Biochemist: The target is the HicA toxin from Thermococcus: MPMKRDHLVSTLTSKGFQKVTNRDHDWFFFVDPHTGEVYTQIRTKLSRGKKYKTLSDDLLQKIRRQLKFENKKQFTDYIKCTYTHVDHYNSLKQRGLI

The starting nanobody, numbered sequentially along its chain, is: DVQLVESGGGLVQAGGSLGLSCAASGTIADLDIMGWYRQAPGKQREMVATSLSEDVTLYADSAKGRFTISRDNAKNTVYLQMNSLKPEDTAVYYCNYVLFYDDETMESYWGQGTQVTVSS

Folding the sequences together gives this model.
Amino acid sequence: MPMKRDHLVSTLTSKGFQKVTNRDHDWFFFVDPHTGEVYTQIRTKLSRGKKYKTLSDDLLQKIRRQLKFENKKQFTDYIKCTYTHVDHYNSLKQRGLI
Amino acid sequence: DVQLVESGGGLVQAGGSLGLSCAASGTIADLDIMGWYRQAPGKQREMVATSLSEDVTLYADSAKGRFTISRDNAKNTVYLQMNSLKPEDTAVYYCNYVLFYDDETMESYWGQGTQVTVSS
């Protein structure tokens, strides 16, 4: 199901991702909840503009993969706030991704 | 290949200041993340400061209020101004550049390190 860009951005910035804006794109990088270290290998990039106000299911799948959520349910749980910043840190650490 | 040239390290008395710089040979990326790390003997390398952009910086708790990271994108150079230095700041300091050519392609480069020694 498509999703509002602003909702995803709000979720990411409130739940463990640092936003970095350049001319055409917003970049999001995962932040260690304990040390504040940035893990640049866990990232995504979003385009801005009117045609990007709603994110398609295909784009959401790409974003999920880039942010290293294991499956759609885990990503949905993150957006609904039942899967936390620390939960994702633990998942990434256990999987050797960070 | 990107090559990093670090300078500015040395010996300083406690309470003193040092400025570090690190210049990268020219390359063009969509986003450049520049940072400073340090490693003291017998310790793991730790982040000191990271410039995610001209407007977004992150500092380790040990650096806040004393160290300032800045960058000059035209010169492809990152700086670390270190004030109120303490003996526990003694370490080898490394610059790090992470270059994003697109959202799928990134490269990470490290300097060879510069020694900072703070005497009591």

Structural biologist: Every structure and binding effect here comes from a prediction model, not a laboratory measurement.

Biochemist: What happens when the nanobody takes I33H and V98Q?

Structural biologist: That mutant underperforms badly in silico. Ile33 in CDR1 rests against the target's Phe29, and Val98 in CDR3 grazes its Thr40. The mutant cannot be placed reliably, perhaps because polar side chains suit this greasy patch poorly.

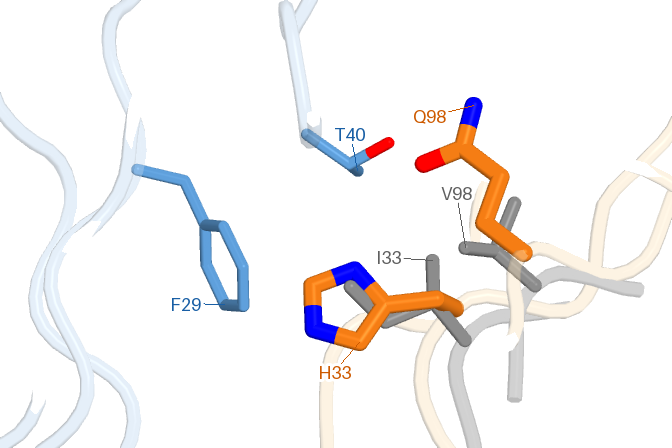
I33H and V98Q overlaid on the earlier pose near target Phe29 and Thr40, with old side chains gray, new ones orange and target residues blue. Only one of the repeated predictions is pictured each time, with dashes for its possible hydrogen bonds; a bond that most other predictions lack is treated as absent in the text.

Biochemist: And I33A with D102S?

Structural biologist: The pair is expected to hurt. Alanine probably cannot reach the target's Phe29 as isoleucine does, while Asp102 in CDR3 only brushes its Trp27. With the new pose uncertain, neither substitution can be singled out.

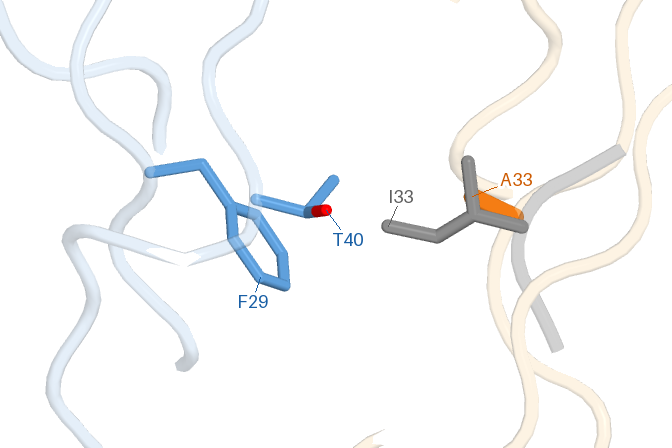
I33A overlaid on the earlier pose, beside target Phe29 and Thr40.

Biochemist: What about S53D and M106E?

Structural biologist: They underperform in silico. Ser53 in CDR2 skims the target's Val20, and Met106 in CDR3 lies along its Arg43. Glutamate beside arginine sounds attractive, but no dependable pose emerges to support a salt bridge.

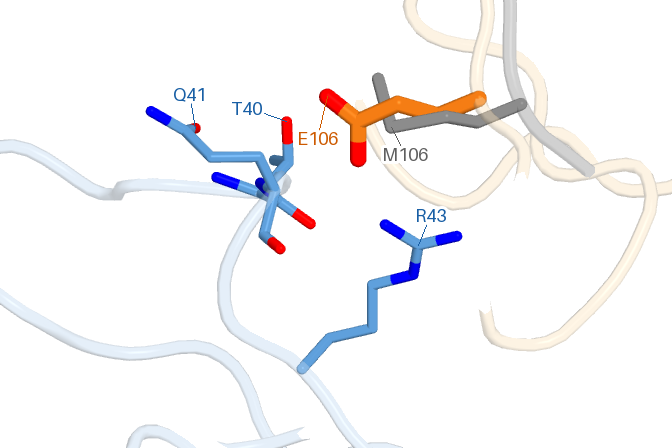
M106E overlaid on the earlier pose, near target Thr40, Gln41 and Arg43.

Biochemist: How does L52G fare?

Structural biologist: It is expected to hurt severely. Leu52 in CDR2 nestles among the target's Gln18, Val20 and Val38. Glycine leaves the pose unresolved, likely because it removes that hydrophobic packing and loosens the loop.

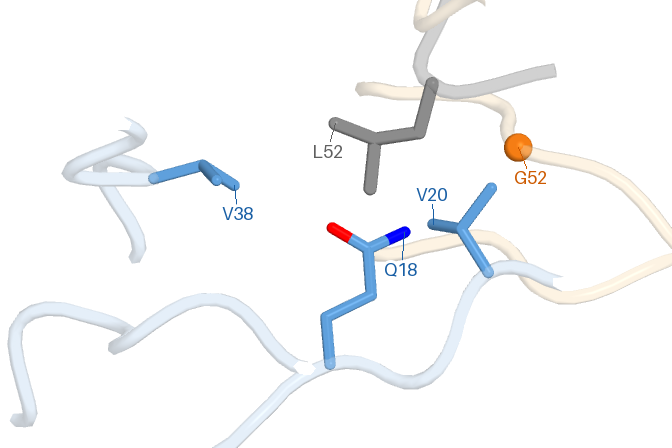
L52G beside target Gln18, Val20 and Val38.

Biochemist: What do F100H and D103N do in CDR3?

Structural biologist: This mutant underperforms in silico. Phe100 contacts the target's Trp27, Phe29, Thr40 and Arg43. Asp103 meets its Trp27 and Lys45, forms a salt bridge with Lys62, and hydrogen-bonds to Gln66 and, through a backbone bond, Arg43. Losing hydrophobicity or charge could matter, but the new placement is too doubtful to tell.

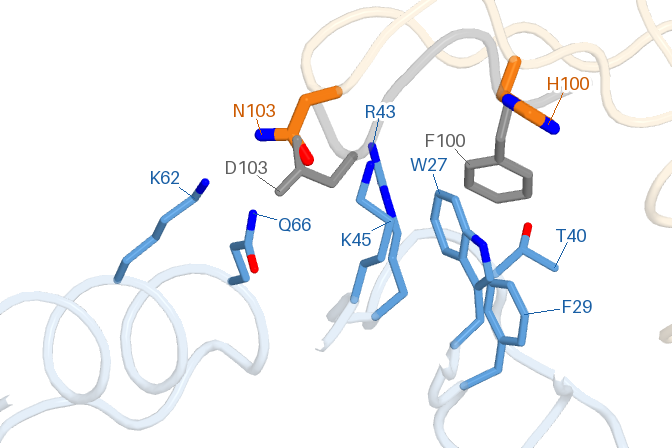
F100H and D103N overlaid on the earlier pose, with target Trp27, Phe29, Arg43, Lys62 and Gln66.

Biochemist: And L52H together with F100L?

Structural biologist: Those are expected to hurt. Histidine brings polarity toward the target's valines, and leucine removes the ring beside its Trp27 and Phe29. No trustworthy pose shows which matters.

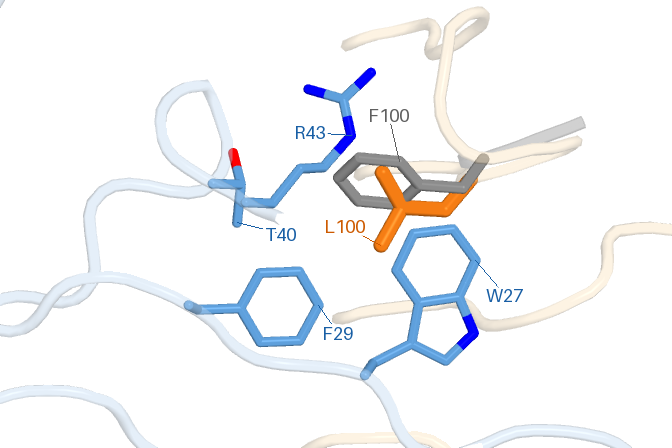
F100L among target Trp27, Phe29, Thr40 and Arg43.

Biochemist: What comes of L31S with V56I?

Structural biologist: In silico, it underperforms by a wide margin. Leu31 in CDR1 covers the target's Trp27 and Phe29, and Val56 in CDR2 touches its Gln18. The mutant's position is uncertain. Serine is the more drastic change, giving up hydrophobic bulk, but isoleucine may contribute.

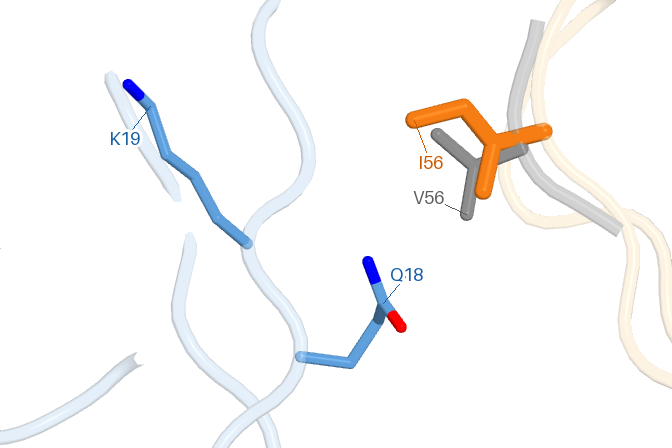
V56I overlaid on the earlier pose, near target Gln18 and Lys19.

Biochemist: How about L52H alone?

Structural biologist: It is expected to hurt. His52 keeps the target's Val20 and Val38 but loses Gln18. The binder's Asp30 gains hydrogen bonds to target His25 and Trp27, while its Asp103 leaves Trp27. A flat, polar ring seems to fit here less well than leucine.

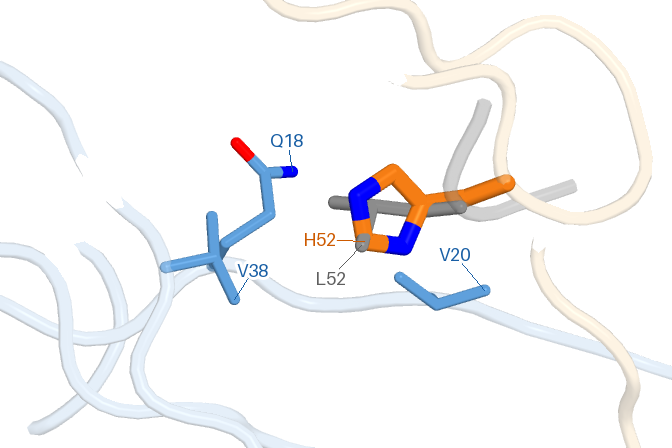
L52H beside target Gln18, Val20 and Val38.

Biochemist: And I33A with L52I?

Structural biologist: The combination underperforms in silico, so the start remains the best design so far. The nanobody shifts: Ala33 makes no lasting contact, and Ile52 moves onto the target's Trp27 and Phe29. The binder's Asp103 loses target Trp27, Arg43 and Lys45. Shape apparently matters as well as hydrophobicity.

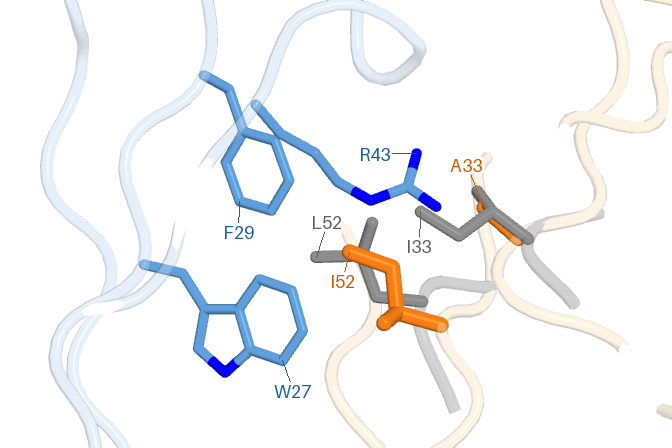
I33A and L52I near target Trp27, Phe29 and Arg43, with the old binder overlaid on the new pose.

Biochemist: What does D103T do?

Structural biologist: It strongly outperforms the start in silico and is carried forward. Thr103 gives up the salt bridge to the target's Lys62, but keeps the Arg43 and Gln66 hydrogen bonds and fits against Trp27, Thr44, Lys45 and Gln66. Its methyl and hydroxyl plausibly allow both packing and bonding. Elsewhere, the binder's Asp30 bonds to target His25 and Trp27, and its Met106 eases off Arg43.

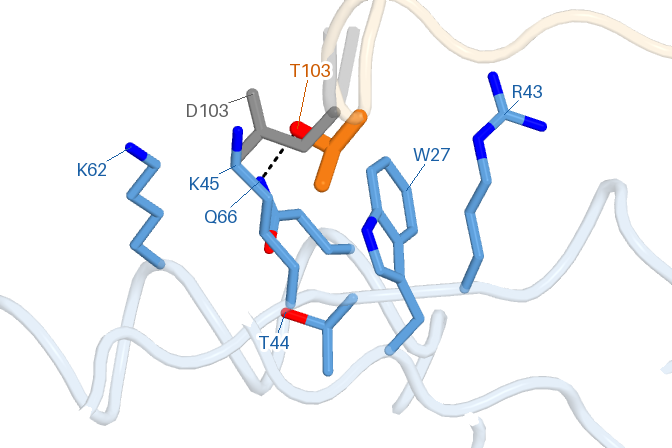
D103T among target Trp27, Arg43, Thr44, Lys45, Lys62 and Gln66.

Biochemist: On that background, what about L58P and E104F?

Structural biologist: They are expected to hurt. Position 58 in CDR2 still meets the target's Val38, and position 104 in CDR3 only skims its Arg43 and Gln66 either way. The binder's Met47 gains target Glu37, but its Thr103 loses Trp27, Lys45 and the Gln66 hydrogen bond, suggesting an indirect cost.

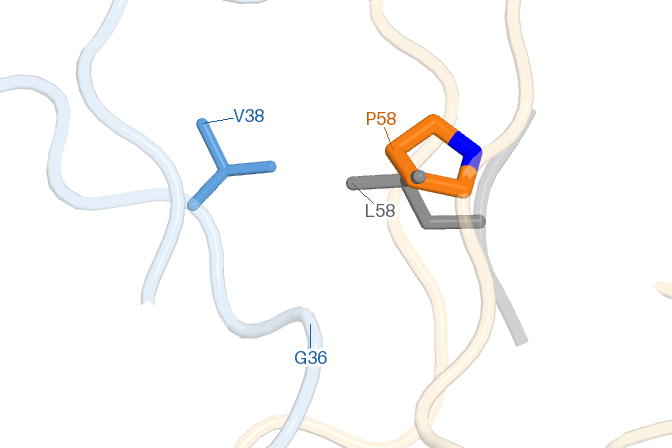
L58P near target Gly36 and Val38.

Biochemist: And S53Y?

Structural biologist: It greatly underperforms the best design so far in silico. Serine grazes the target's Val20, whereas tyrosine brushes its Asn22 and Arg23 in a different pose. The original arrangement may have no room for the ring.

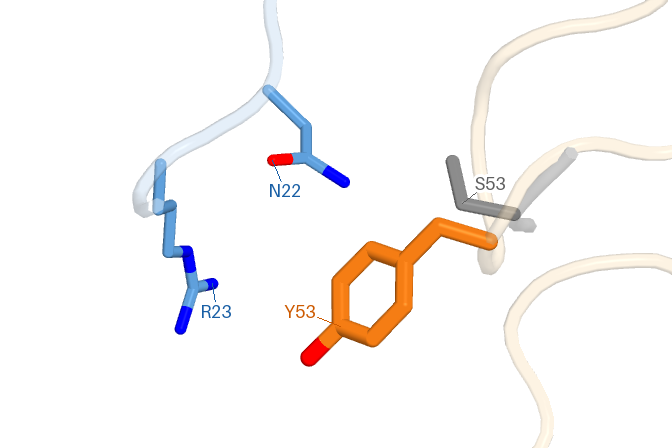
S53Y near target Asn22 and Arg23, with the old binder overlaid on the new pose.

Biochemist: What about F100V with M106Q?

Structural biologist: This pair is expected to help, and both are kept. Val100 retains the target's Trp27, Phe29 and Arg43 but releases Thr40. Where methionine hardly reached Arg43, Gln106 lies against Thr40 and Arg43 and hydrogen-bonds to both, as an amide can. The binder's framework Tyr37 and Met47 reach target Glu37, Met47 also meeting Gly36, while its Asp30 loses the His25 bond. Valine may make room for glutamine, but their contributions are inseparable.

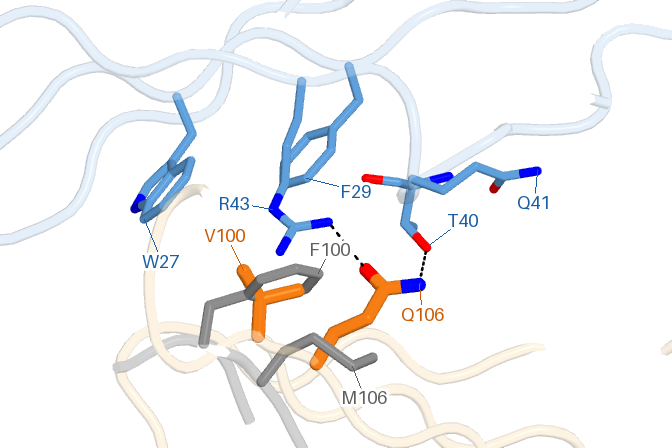
F100V and M106Q with target Trp27, Phe29, Thr40, Gln41 and Arg43.

Biochemist: How do L52Y and S53G fare?

Structural biologist: They are expected to hurt considerably. Tyr52 holds the target's Val20 and Val38 but loses Gln18, as histidine does, and Gly53 gives up serine's faint touch on Val20. A bulky ring or a floppier loop could be responsible.

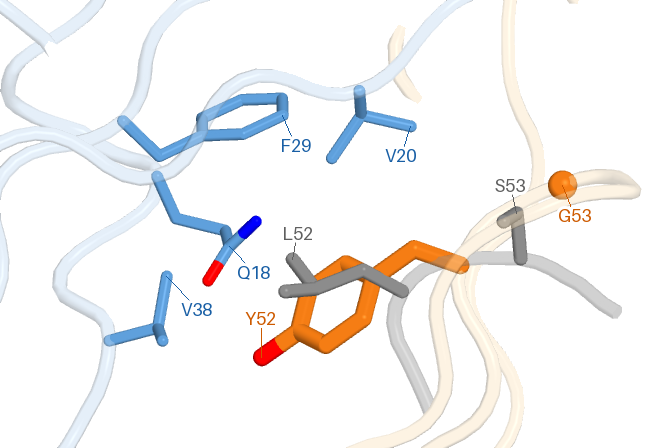
L52Y and S53G near target Gln18, Val20, Phe29 and Val38.

Biochemist: And L31S with D102S?

Structural biologist: The mutant underperforms sharply in silico. Leu31 now spans the target's Val20, Trp27 and Phe29, and Asp102 has a backbone hydrogen bond with its Arg43. No reliable pose results. Serine could in principle keep a backbone bond, so I suspect the lost leucine, without proof.

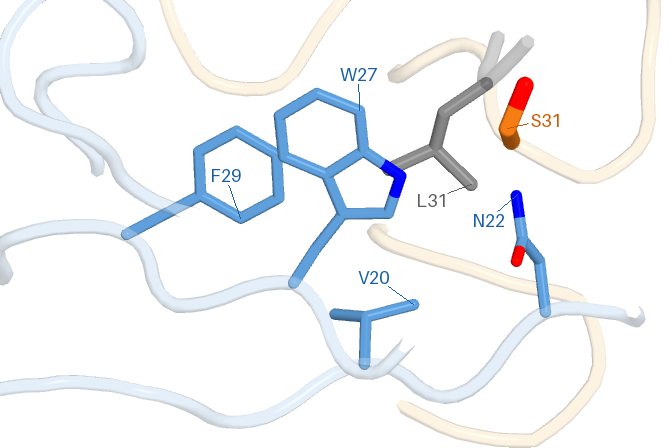
L31S overlaid on the earlier pose, with target Val20, Asn22, Trp27 and Phe29.

Biochemist: What about D32K and D102M?

Structural biologist: Together they outperform the best design so far in silico, and both stay. Position 32 in CDR1 makes no persistent contact before or after, so contacts reveal no role for lysine. Met102 trades the backbone bond with target Arg43 for packing against His25, Trp27 and Lys45, which plausibly suit a flexible, nonpolar chain. The binder's Glu104 gains a backbone bond to Arg43 and a salt bridge with target Lys62, and its Leu31 reaches Asn22. In exchange, its Val100 loses target Phe29, and its Thr103 loses Trp27 and Arg43.

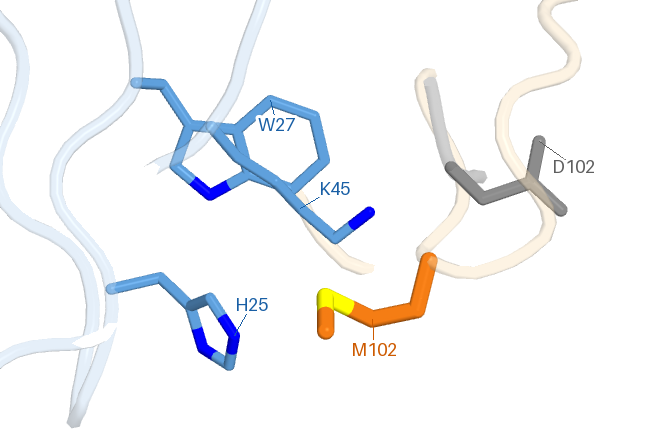
D102M against target His25, Trp27 and Lys45.

Biochemist: And I33Y with V56Q?

Structural biologist: They are expected to hurt a great deal. Ile33 sits against the target's Phe29 and Thr40, and Val56 against its Gln18 and Val20. Larger, more polar replacements may crowd these spots, though the pose is too uncertain to confirm it.

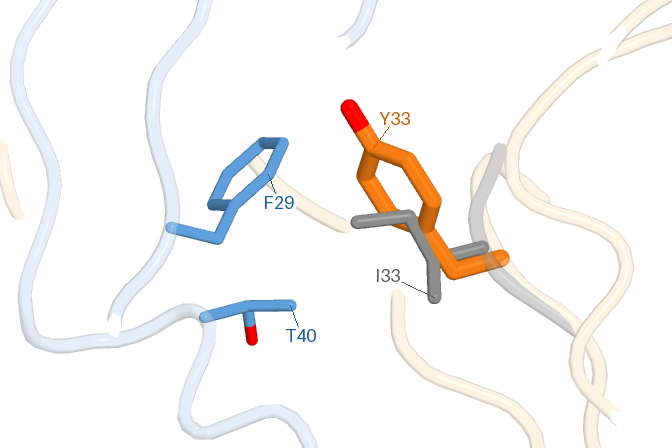
I33Y beside target Phe29 and Thr40.

Biochemist: Which design comes out best overall?

Structural biologist: The one carrying D32K, F100V, D102M, D103T and M106Q. It far outperforms the start in silico, with a confidently predicted interface: DVQLVESGGGLVQAGGSLGLSCAASGTIADLKIMGWYRQAPGKQREMVATSLSEDVTLYADSAKGRFTISRDNAKNTVYLQMNSLKPEDTAVYYCNYVLVYMTETQESYWGQGTQVTVSS

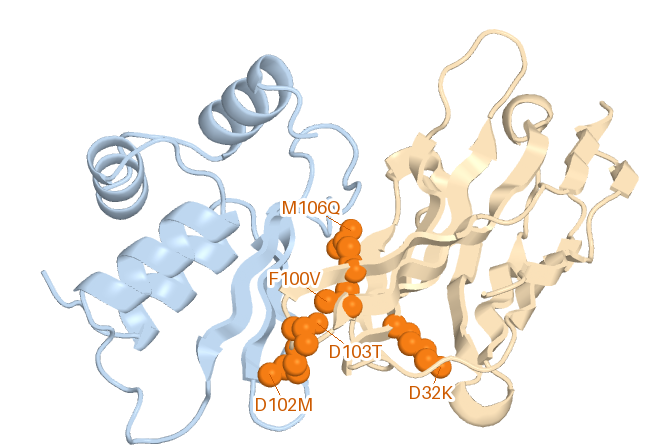
The final complex, with the target pale blue, the binder pale orange and side chains that differ from the start as orange spheres.

Biochemist: So what does this target want from a binder?

Structural biologist: The predictions favor hydrophobic cover for its exposed strands. The binder's Leu31, Ile33, Val100 and Met102 share the patch around target Trp27 and Phe29, while its Leu52 and Val56 cover Gln18 and Val20, with Leu52 also reaching Val38.

Alongside, they favor polar partners: the binder's Gln106 for target Thr40 and Arg43, and its Glu104 for Lys45, Lys62 and Gln66, with backbone bonds from Glu104 and Thr105 to Arg43. Threonine is preferred to aspartate at binder position 103, so a salt bridge is not automatically the best choice.

They disfavor glycine or histidine at binder position 52 and tyrosine at 53. Replacing Leu31 or Ile33 also looks risky, though that evidence comes only from paired substitutions.